Side-chain changes in an antibody Fv against a DUF7736 domain-containing protein

The starting design was an antibody Fv set against helices and loops of a DUF7736 domain-containing protein from Alphaproteobacteria. All structures and binding effects described here were computed, and none was measured. Numbering is sequential along each chain.

Target: MDRLTTEQAAIIGAFTGIACGPFSDIHKLAEQRLGRPIWTHEFAIEGVIVQLREAVREDFLAICATPAPEGDGA

Starting design: VH: EVKLEESGGGLVQPGGSMKLSCVASGFTSGYYLMNWVRQSPEKGLEWVAEILPFFDNGVTYYAESVKGRFTISSDKSKRSVYLQMNNLRAEDTGIYFCSLVVDYDWYWGQGTLVTVSS VL: QAVVTQESALTTSPGETVTLTCRSSTGAVRELNFANWVQEKPDHLFTGLIGGTSNRMPGVPARFSGSLIGDKAALTITGAQTDDEAIYFCALRYKEIWVFGGGTKLTVL

Predicted starting complex, target first:
């Protein structure tokens, strides 16, 4: 059984707003990806949220379900 | 137009409890925070508590003077915020304002009076 | 905890330019402190004016402007009107908290 890594959980939280782990991990990720201090009220600023989503979009999209086994009955 | 409607204030004895409510409407952003701010003759304006409902459980912060006694919570689907105030003291007396921060805009309600007195 | 300091009172005349200031005990006020200005009129009617240092809220007259001047946040009223007589509060963000100043009573004579 595969579990999300801490980074994957933070990426999901940052992109979707659905926390899979503590907010502190999402906050730290935001500072890393935006390259500056982020104070918590900035999560109420739509422009900041858009920047954060763009910064993690590729990583989020790379979090995919394992494809079904080939040849079953498509 | 953004509107904030507070309710729940009144007279309460020291040691008592009270719950304030606020409903925000007239905005479309899913990214906002809500505050309670109180005003008293002795201390002026004092920020009390904040909730950032971006996440399912909401991220909350409190002024040191109310930690352990006050709890802020929200119902994001109703754009509502609540302040449960326990173990009230005379110094908690004041006009309590609900406020909303969206982007760079800080909106204020009309306030609800809380009086803590014997 | 940080202390936010404002002039207790200022007097101006209609048509004059007046500047209200907001000082932080922790050092220079910066953009990250997200300075906000709010007007209080009787009876306890609060109206936001400026957020994030310089962003004027919708419907606020253009004579109100916000900036950083030296180490302080500033609210400038260019061409003050008698209707601007009010108490003006600033608020500064410090990570997870807001701290309000004591307010400036502006008299317009």
């Amino acid at each position: 059984m595969d579990r999300l890594t801490t980074e994957q959980a933070a990426i999901i939280g940052a992109f979707t707003g659905i926390a899979c782990g503590p907010f502190s991990d999402i906050h730290k990720l935001a500072e890393q990806r935006l390259g500056r201090p982020i104070w918590t009220h900035e999560f109420a600023i739509e422009g900041v949220i858009v920047q954060l989503r763009e910064a993690v979009r590729e990583d989020f999209l790379a979090i995919c379900a394992t494809p079904a086994p080939e040849g079953d009955g498509a | 137009e953004v509107k904030l409607e507070e309710s729940g204030g009144g007279l309460v004895q020291p040691g008592g409890s009270m719950k304030l409510s606020c409903v925000a409407s007239g905005f479309t952003s899913g990214y906002y925070l809500m505050n309670w701010v109180r005003q008293s003759p002795e201390k002026g304006l004092e920020w009390v508590a904040e909730i950032l409902p971006f996440f399912d459980n909401g991220v909350t912060y409190y002024a040191e003077s109310v930690k352990g006694r006050f709890t802020i919570s929200s119902d994001k689907s109703k754009r509502s915020v609540y302040l449960q105030m326990n173990n009230l003291r005379a110094e908690d007396t004041g006009i309590y304002f609900c406020s909303l921060v969206v982007d760079y805009d800080w909106y204020w309600g009309q306030g609800t009076l809380v009086t803590v007195s014997s | 905890q940080a202390v936010v300091t404002q002039e207790s009172a200022l007097t101006t005349s209609p048509g004059e330019t007046v500047t209200l200031t907001c000082r932080s005990s922790t050092g220079a006020v910066r953009e990250l402190n997200f300075a906000n200005w709010v007007q209080e009129k009787p009876d306890h009617l609060f109206t936001g004016l400026i957020g994030g240092t310089s962003n004027r809220m919708p419907g606020v007259p253009a004579r109100f402007s916000g900036s950083l001047i030296g180490d302080k946040a500033a609210l400038t009223i260019t061409g003050a009107q008698t209707d601007d007589e009010a108490i003006y509060f600033c608020a500064l963000r410090y990570k997870e908290i807001w701290v309000f100043g004591g307010g400036t009573k502006l008299t317009v004579l």

The heavy-chain CDR-H2 laid L52, F54, F55 and V59 on a largely hydrophobic patch that included target G17, F23, F43 and I49. Heavy-chain L33 rested on target H41 and A44, while CDR-H3 followed target A44 to E46. The light chain gathered around target W39, T40 and H41.

As a result of light-chain F34G, predicted affinity increased. This CDR-L1 phenylalanine had leaned on target H41 and I45, whereas glycine only grazed H41. Lost contact does not explain a gain, though the ring may have crowded the site. This candidate became the template, the design on which further changes were made.

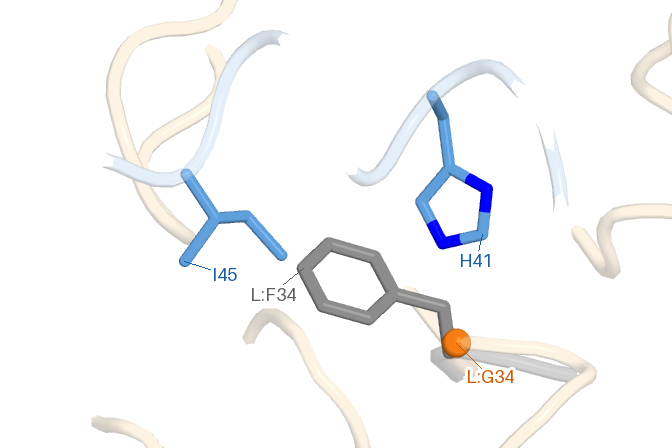
Light-chain F34G is shown beside target H41 and I45, with the old side chain gray, the new residue orange and the target blue. Throughout, dashed lines are the polar contacts of just the one model drawn; the description keeps to bonds found in a majority of the models.

Heavy-chain P53R and D103N with light-chain K95R, compared with the template, gave better predicted binding. In CDR-H3, asparagine kept aspartate's hydrogen bonds to the backbone of target A44 and E46 while removing a negative charge near E46. Light-chain R95 held target W39 and T40 much as lysine had, adding a backbone hydrogen bond to T40, and heavy-chain position 53 made no lasting contact either way. Relief of repulsion was a plausible cause, but no change was isolated. All three were carried forward.

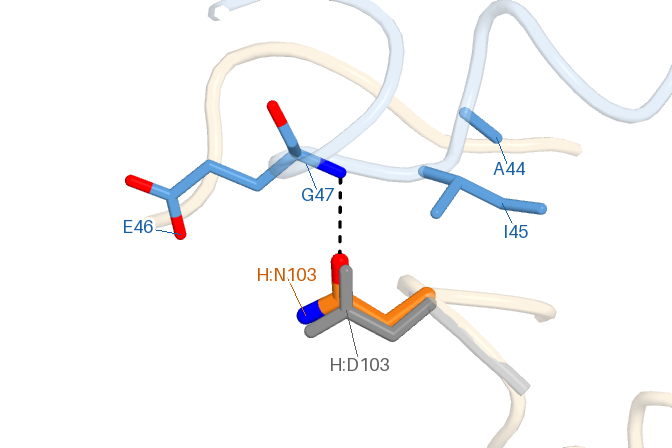
Heavy-chain D103N is shown with target A44, I45, E46 and G47.

Heavy-chain L33V with L52I probably impaired binding, and by a large predicted margin. In CDR-H1, the shorter valine lost target H41 and scarcely reached A44. In CDR-H2, isoleucine left target F23 and F43 for T40. Both remained hydrophobic, suggesting that reach and shape mattered. The template was retained.

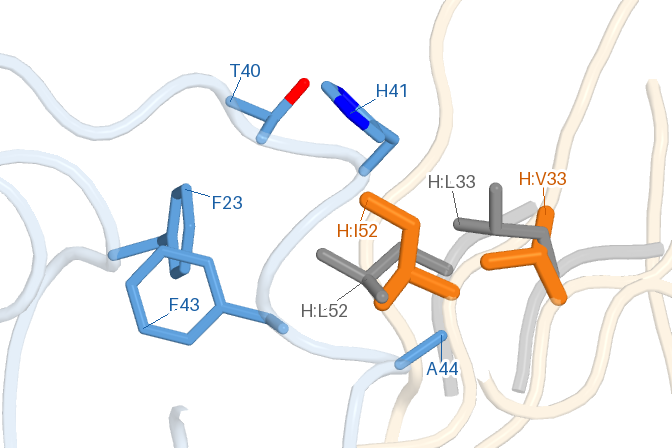
Heavy-chain L33V and L52I are shown with target F23, T40, H41, F43 and A44.

In terms of predicted binding, light-chain R93T was a step backward from the template. In CDR-L3, threonine still touched target W39 and H41 but lacked arginine's hydrogen bond to T40, perhaps for want of reach. A new salt bridge between light-chain R95 and target E31 did not compensate, and the change was dropped.

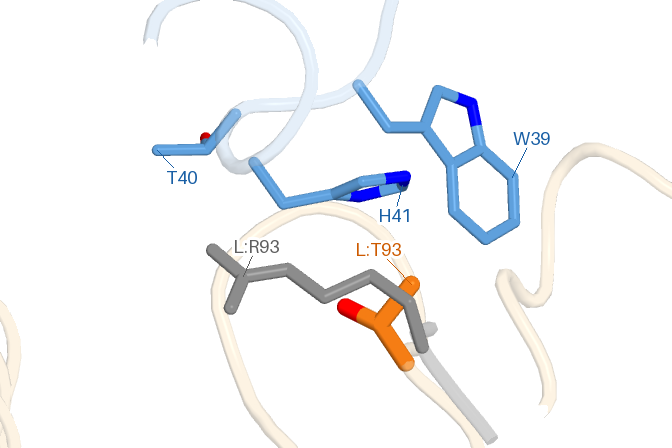
Light-chain R93T is shown with target W39, T40 and H41.

What light-chain E96D did was raise predicted affinity. Glutamate had only brushed target T40, whereas aspartate hydrogen-bonded to it, so the shorter side chain apparently placed the same charge better. Heavy-chain F54 also gained contact with target F23 and I26. This candidate became the template.

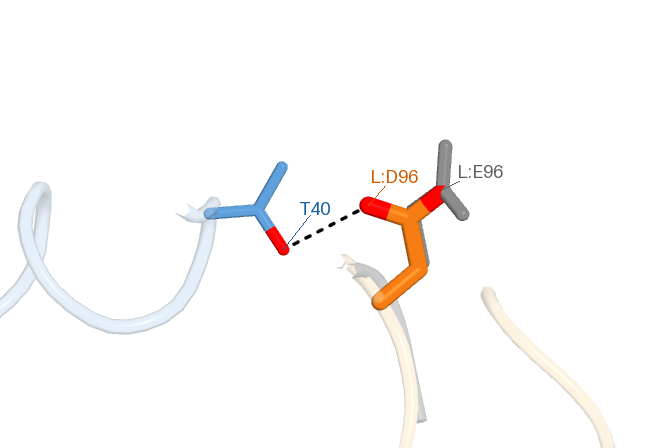
Light-chain E96D is shown with target T40.

When it came to heavy-chain Y31R and N57F with light-chain Y94S, modelled binding stayed where it was. Heavy-chain F57 extended asparagine's contacts with target A19 and F23 to G13, I18 and I26. Heavy-chain R31 kept target I49 but lost A44 and E46, and light-chain position 94 remained at the fringe of target W39. Gains and losses may have cancelled, and nothing was adopted.

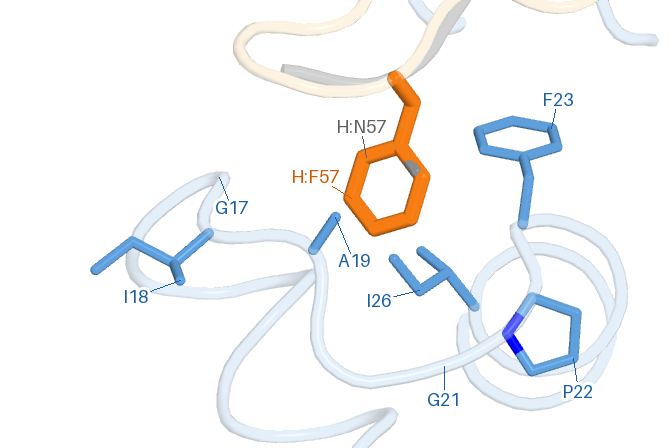
Heavy-chain N57F is shown with target residues including I18, A19, F23 and I26.

As a result of light-chain R93Y, computed affinity decreased. Tyrosine lay against target W39, T40 and H41, trading arginine's hydrogen bond to T40 for one to the H41 backbone. Among other shifts, heavy-chain L33 lost target A44 and heavy-chain D56 lost its backbone bond to target G17. The ring may have disturbed the wider fit, and arginine stayed.

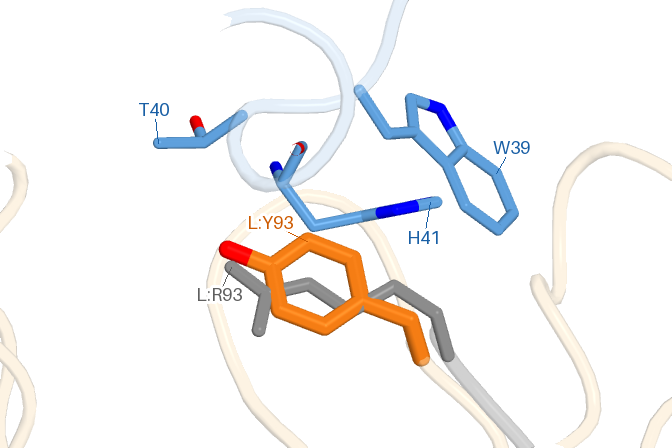
Light-chain R93Y is shown with target W39, T40 and H41.

Light-chain R93H with W98L, set against the template, was predicted to be equivalent. Histidine kept target H41 but gave up W39 and T40, while leucine lost tryptophan's contact with H41. New interactions, including a backbone hydrogen bond from light-chain L32 to target H41, may have compensated. The arginine's bond to target T40 therefore seemed dispensable in this combination. Neither change was kept.

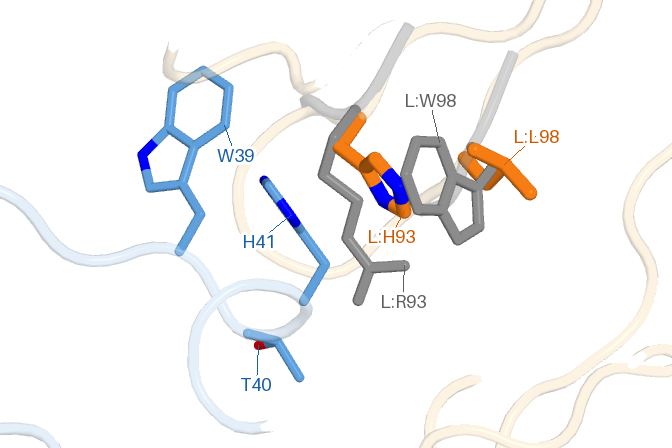
Light-chain R93H and W98L are shown with target W39, T40 and H41.

Heavy-chain Y31H with N103S probably made no difference to predicted binding. Histidine preserved tyrosine's packing and added hydrogen bonds to target E46 and the A44 backbone, without evident benefit. Serine made the same bonds to the target backbone as asparagine, suggesting that either small neutral residue could serve. The template stood.

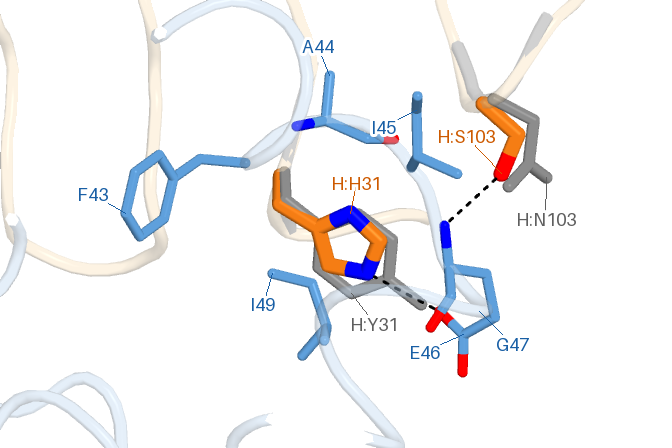
Heavy-chain Y31H and N103S are shown with target residues including A44, E46 and I49.

In terms of predicted binding, heavy-chain L33S was a large step backward. Serine lost leucine's packing against target H41 and hardly met A44, and several CDR-H2 contacts rearranged. Because this change came alone, it was direct evidence that the position mattered, probably because leucine filled a space that a small polar residue could not. It was discarded.

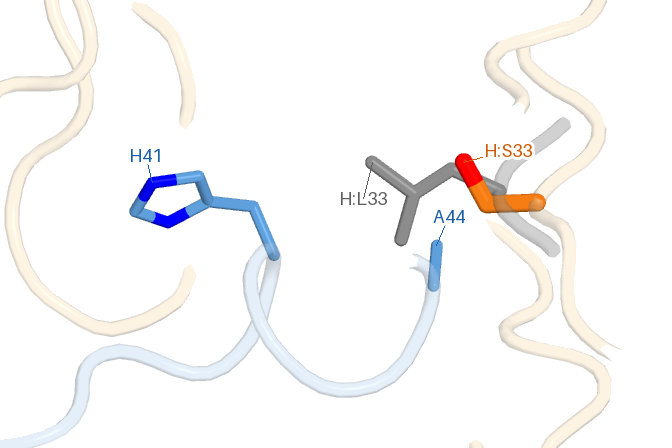
Heavy-chain L33S is shown with target H41 and A44.

The effect of heavy-chain Y31S with N57I was to raise predicted affinity. Serine exchanged tyrosine's contacts with target A44, E46 and I49 for a hydrogen bond to the F43 backbone. Isoleucine kept target A19 and F23 and added G17 and I18, a nonpolar surface likely to suit it better than asparagine. Either change could have been responsible, and both entered the template.

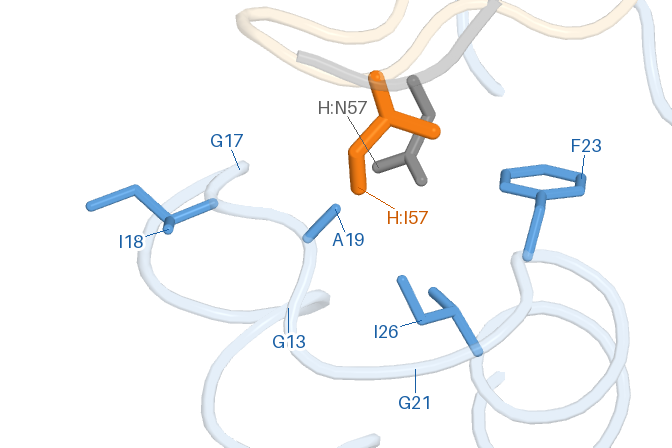
Heavy-chain N57I is shown with target residues including G17, I18, A19 and F23.

As for light-chain R95E, expected binding stayed where it was. Reversing the charge removed the salt bridge to target E31 but preserved the packing against W39 and the backbone hydrogen bonds to T40. The salt bridge thus appeared to contribute little. The template kept arginine.

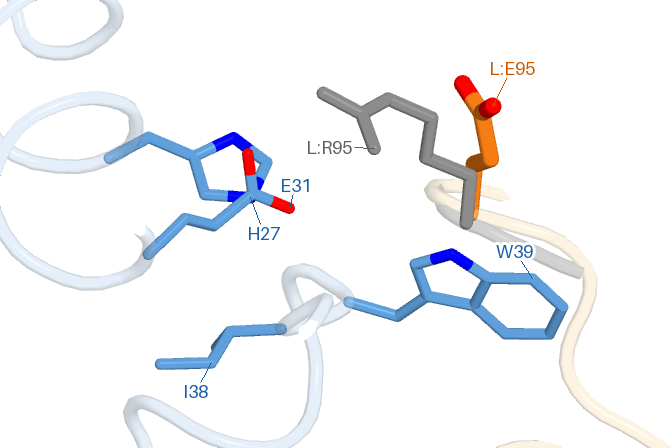
Light-chain R95E is shown with target H27, E31, I38 and W39.

As a result of heavy-chain L33F and L52Q with light-chain Y94W, predicted affinity fell sharply. Phenylalanine still met target H41 and A44, and tryptophan gained packing against target W39. Glutamine, however, abandoned target F23 and F43 to hydrogen-bond with T40, and heavy-chain D56 and I57 lost target G17. Lost hydrophobic contact or crowding by the larger rings could have been the cause. None of these changes was retained.

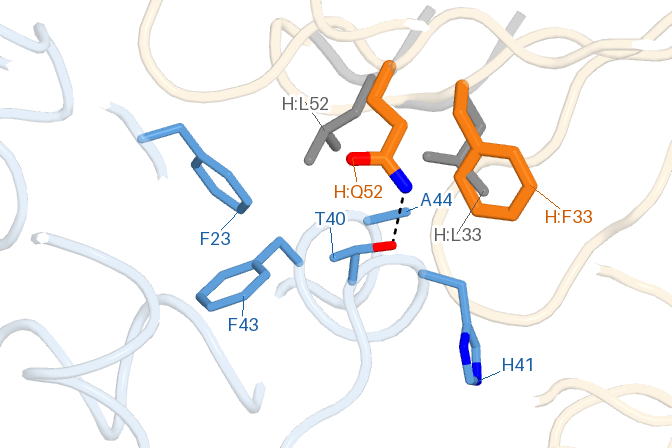
Heavy-chain L33F and L52Q are shown with target F23, T40, H41, F43 and A44.

Heavy-chain Y104M, compared with the template, gave equivalent computed binding. Methionine covered target I45 as tyrosine had, so this CDR-H3 contact did not seem to need a ring. Tyrosine remained.

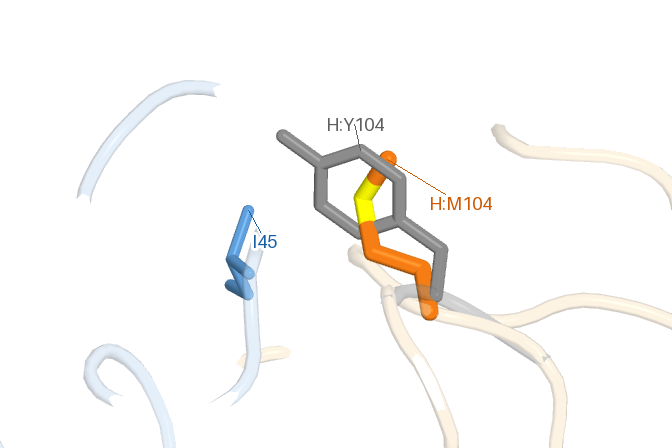
Heavy-chain Y104M is shown with target I45.

Heavy-chain Y32F probably left modelled binding unchanged. Both rings only skimmed target A44, so the hydroxyl apparently did little at the interface. The change was not carried forward.

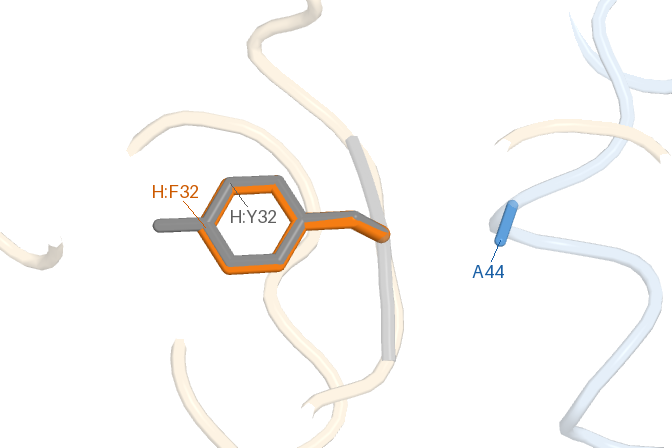
Heavy-chain Y32F is shown with target A44.

In terms of predicted binding, heavy-chain V102I was neither a gain nor a loss. Isoleucine, like valine, made only glancing contact with target A44. The salt bridge from light-chain R95 to target E31 disappeared, again without apparent cost. The template was unchanged.

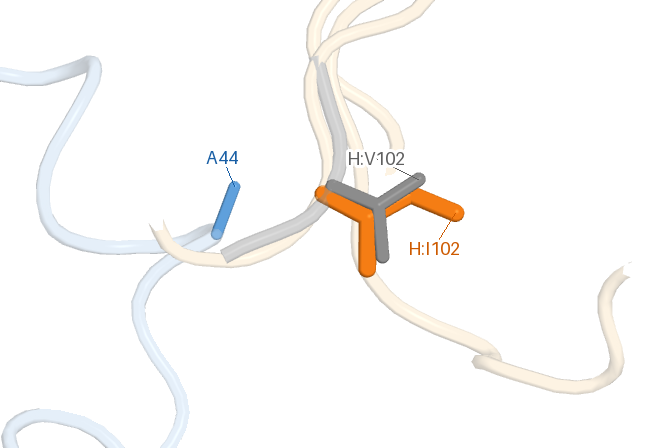
Heavy-chain V102I is shown with target A44.

The best design carried heavy-chain Y31S, P53R, N57I and D103N with light-chain F34G, K95R and E96D. It was predicted to bind far better than the start, and its interface was modelled with confidence.

Final design: VH: EVKLEESGGGLVQPGGSMKLSCVASGFTSGSYLMNWVRQSPEKGLEWVAEILRFFDIGVTYYAESVKGRFTISSDKSKRSVYLQMNNLRAEDTGIYFCSLVVNYDWYWGQGTLVTVSS VL: QAVVTQESALTTSPGETVTLTCRSSTGAVRELNGANWVQEKPDHLFTGLIGGTSNRMPGVPARFSGSLIGDKAALTITGAQTDDEAIYFCALRYRDIWVFGGGTKLTVL

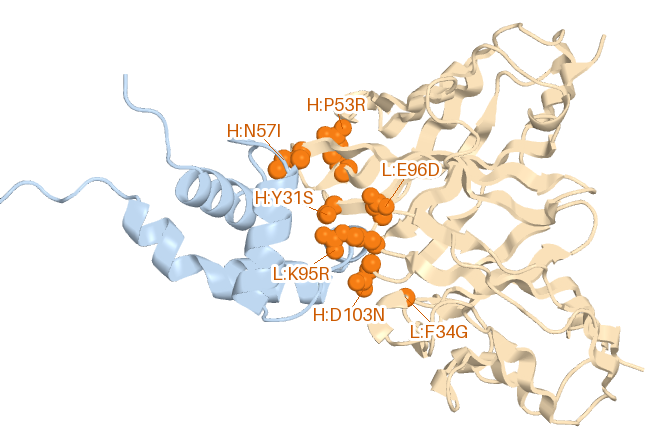
The final complex is shown with the target pale blue, the binder pale orange and side chains that differ from the start as orange spheres.

The predictions favored leucine at heavy-chain 33, against target H41 and A44, and at heavy-chain 52, against target F23 and F43. Every candidate that replaced the first fared far worse, while the second was only ever changed alongside it. The favored design also covered the patch around target G17, F23 and I49 with hydrophobic heavy-chain F54, F55, I57 and V59, and bonded to the backbone of target F43, A44 and E46 through small neutral polar residues at heavy-chain 31 and 103. Support for heavy-chain 31, 57 and 103 came only from combined changes.

On the light chain, the predictions favored glycine over phenylalanine at 34, arginine at 93 against target W39 to H41, and aspartate at 96 beside target T40. Charge at light-chain 95 mattered little, as did the changes tried at heavy-chain 32, 102 and 104. The predictions argued against replacing the two heavy-chain leucines, against threonine or tyrosine at light-chain 93 and, more tentatively, against a negative charge beside target E46.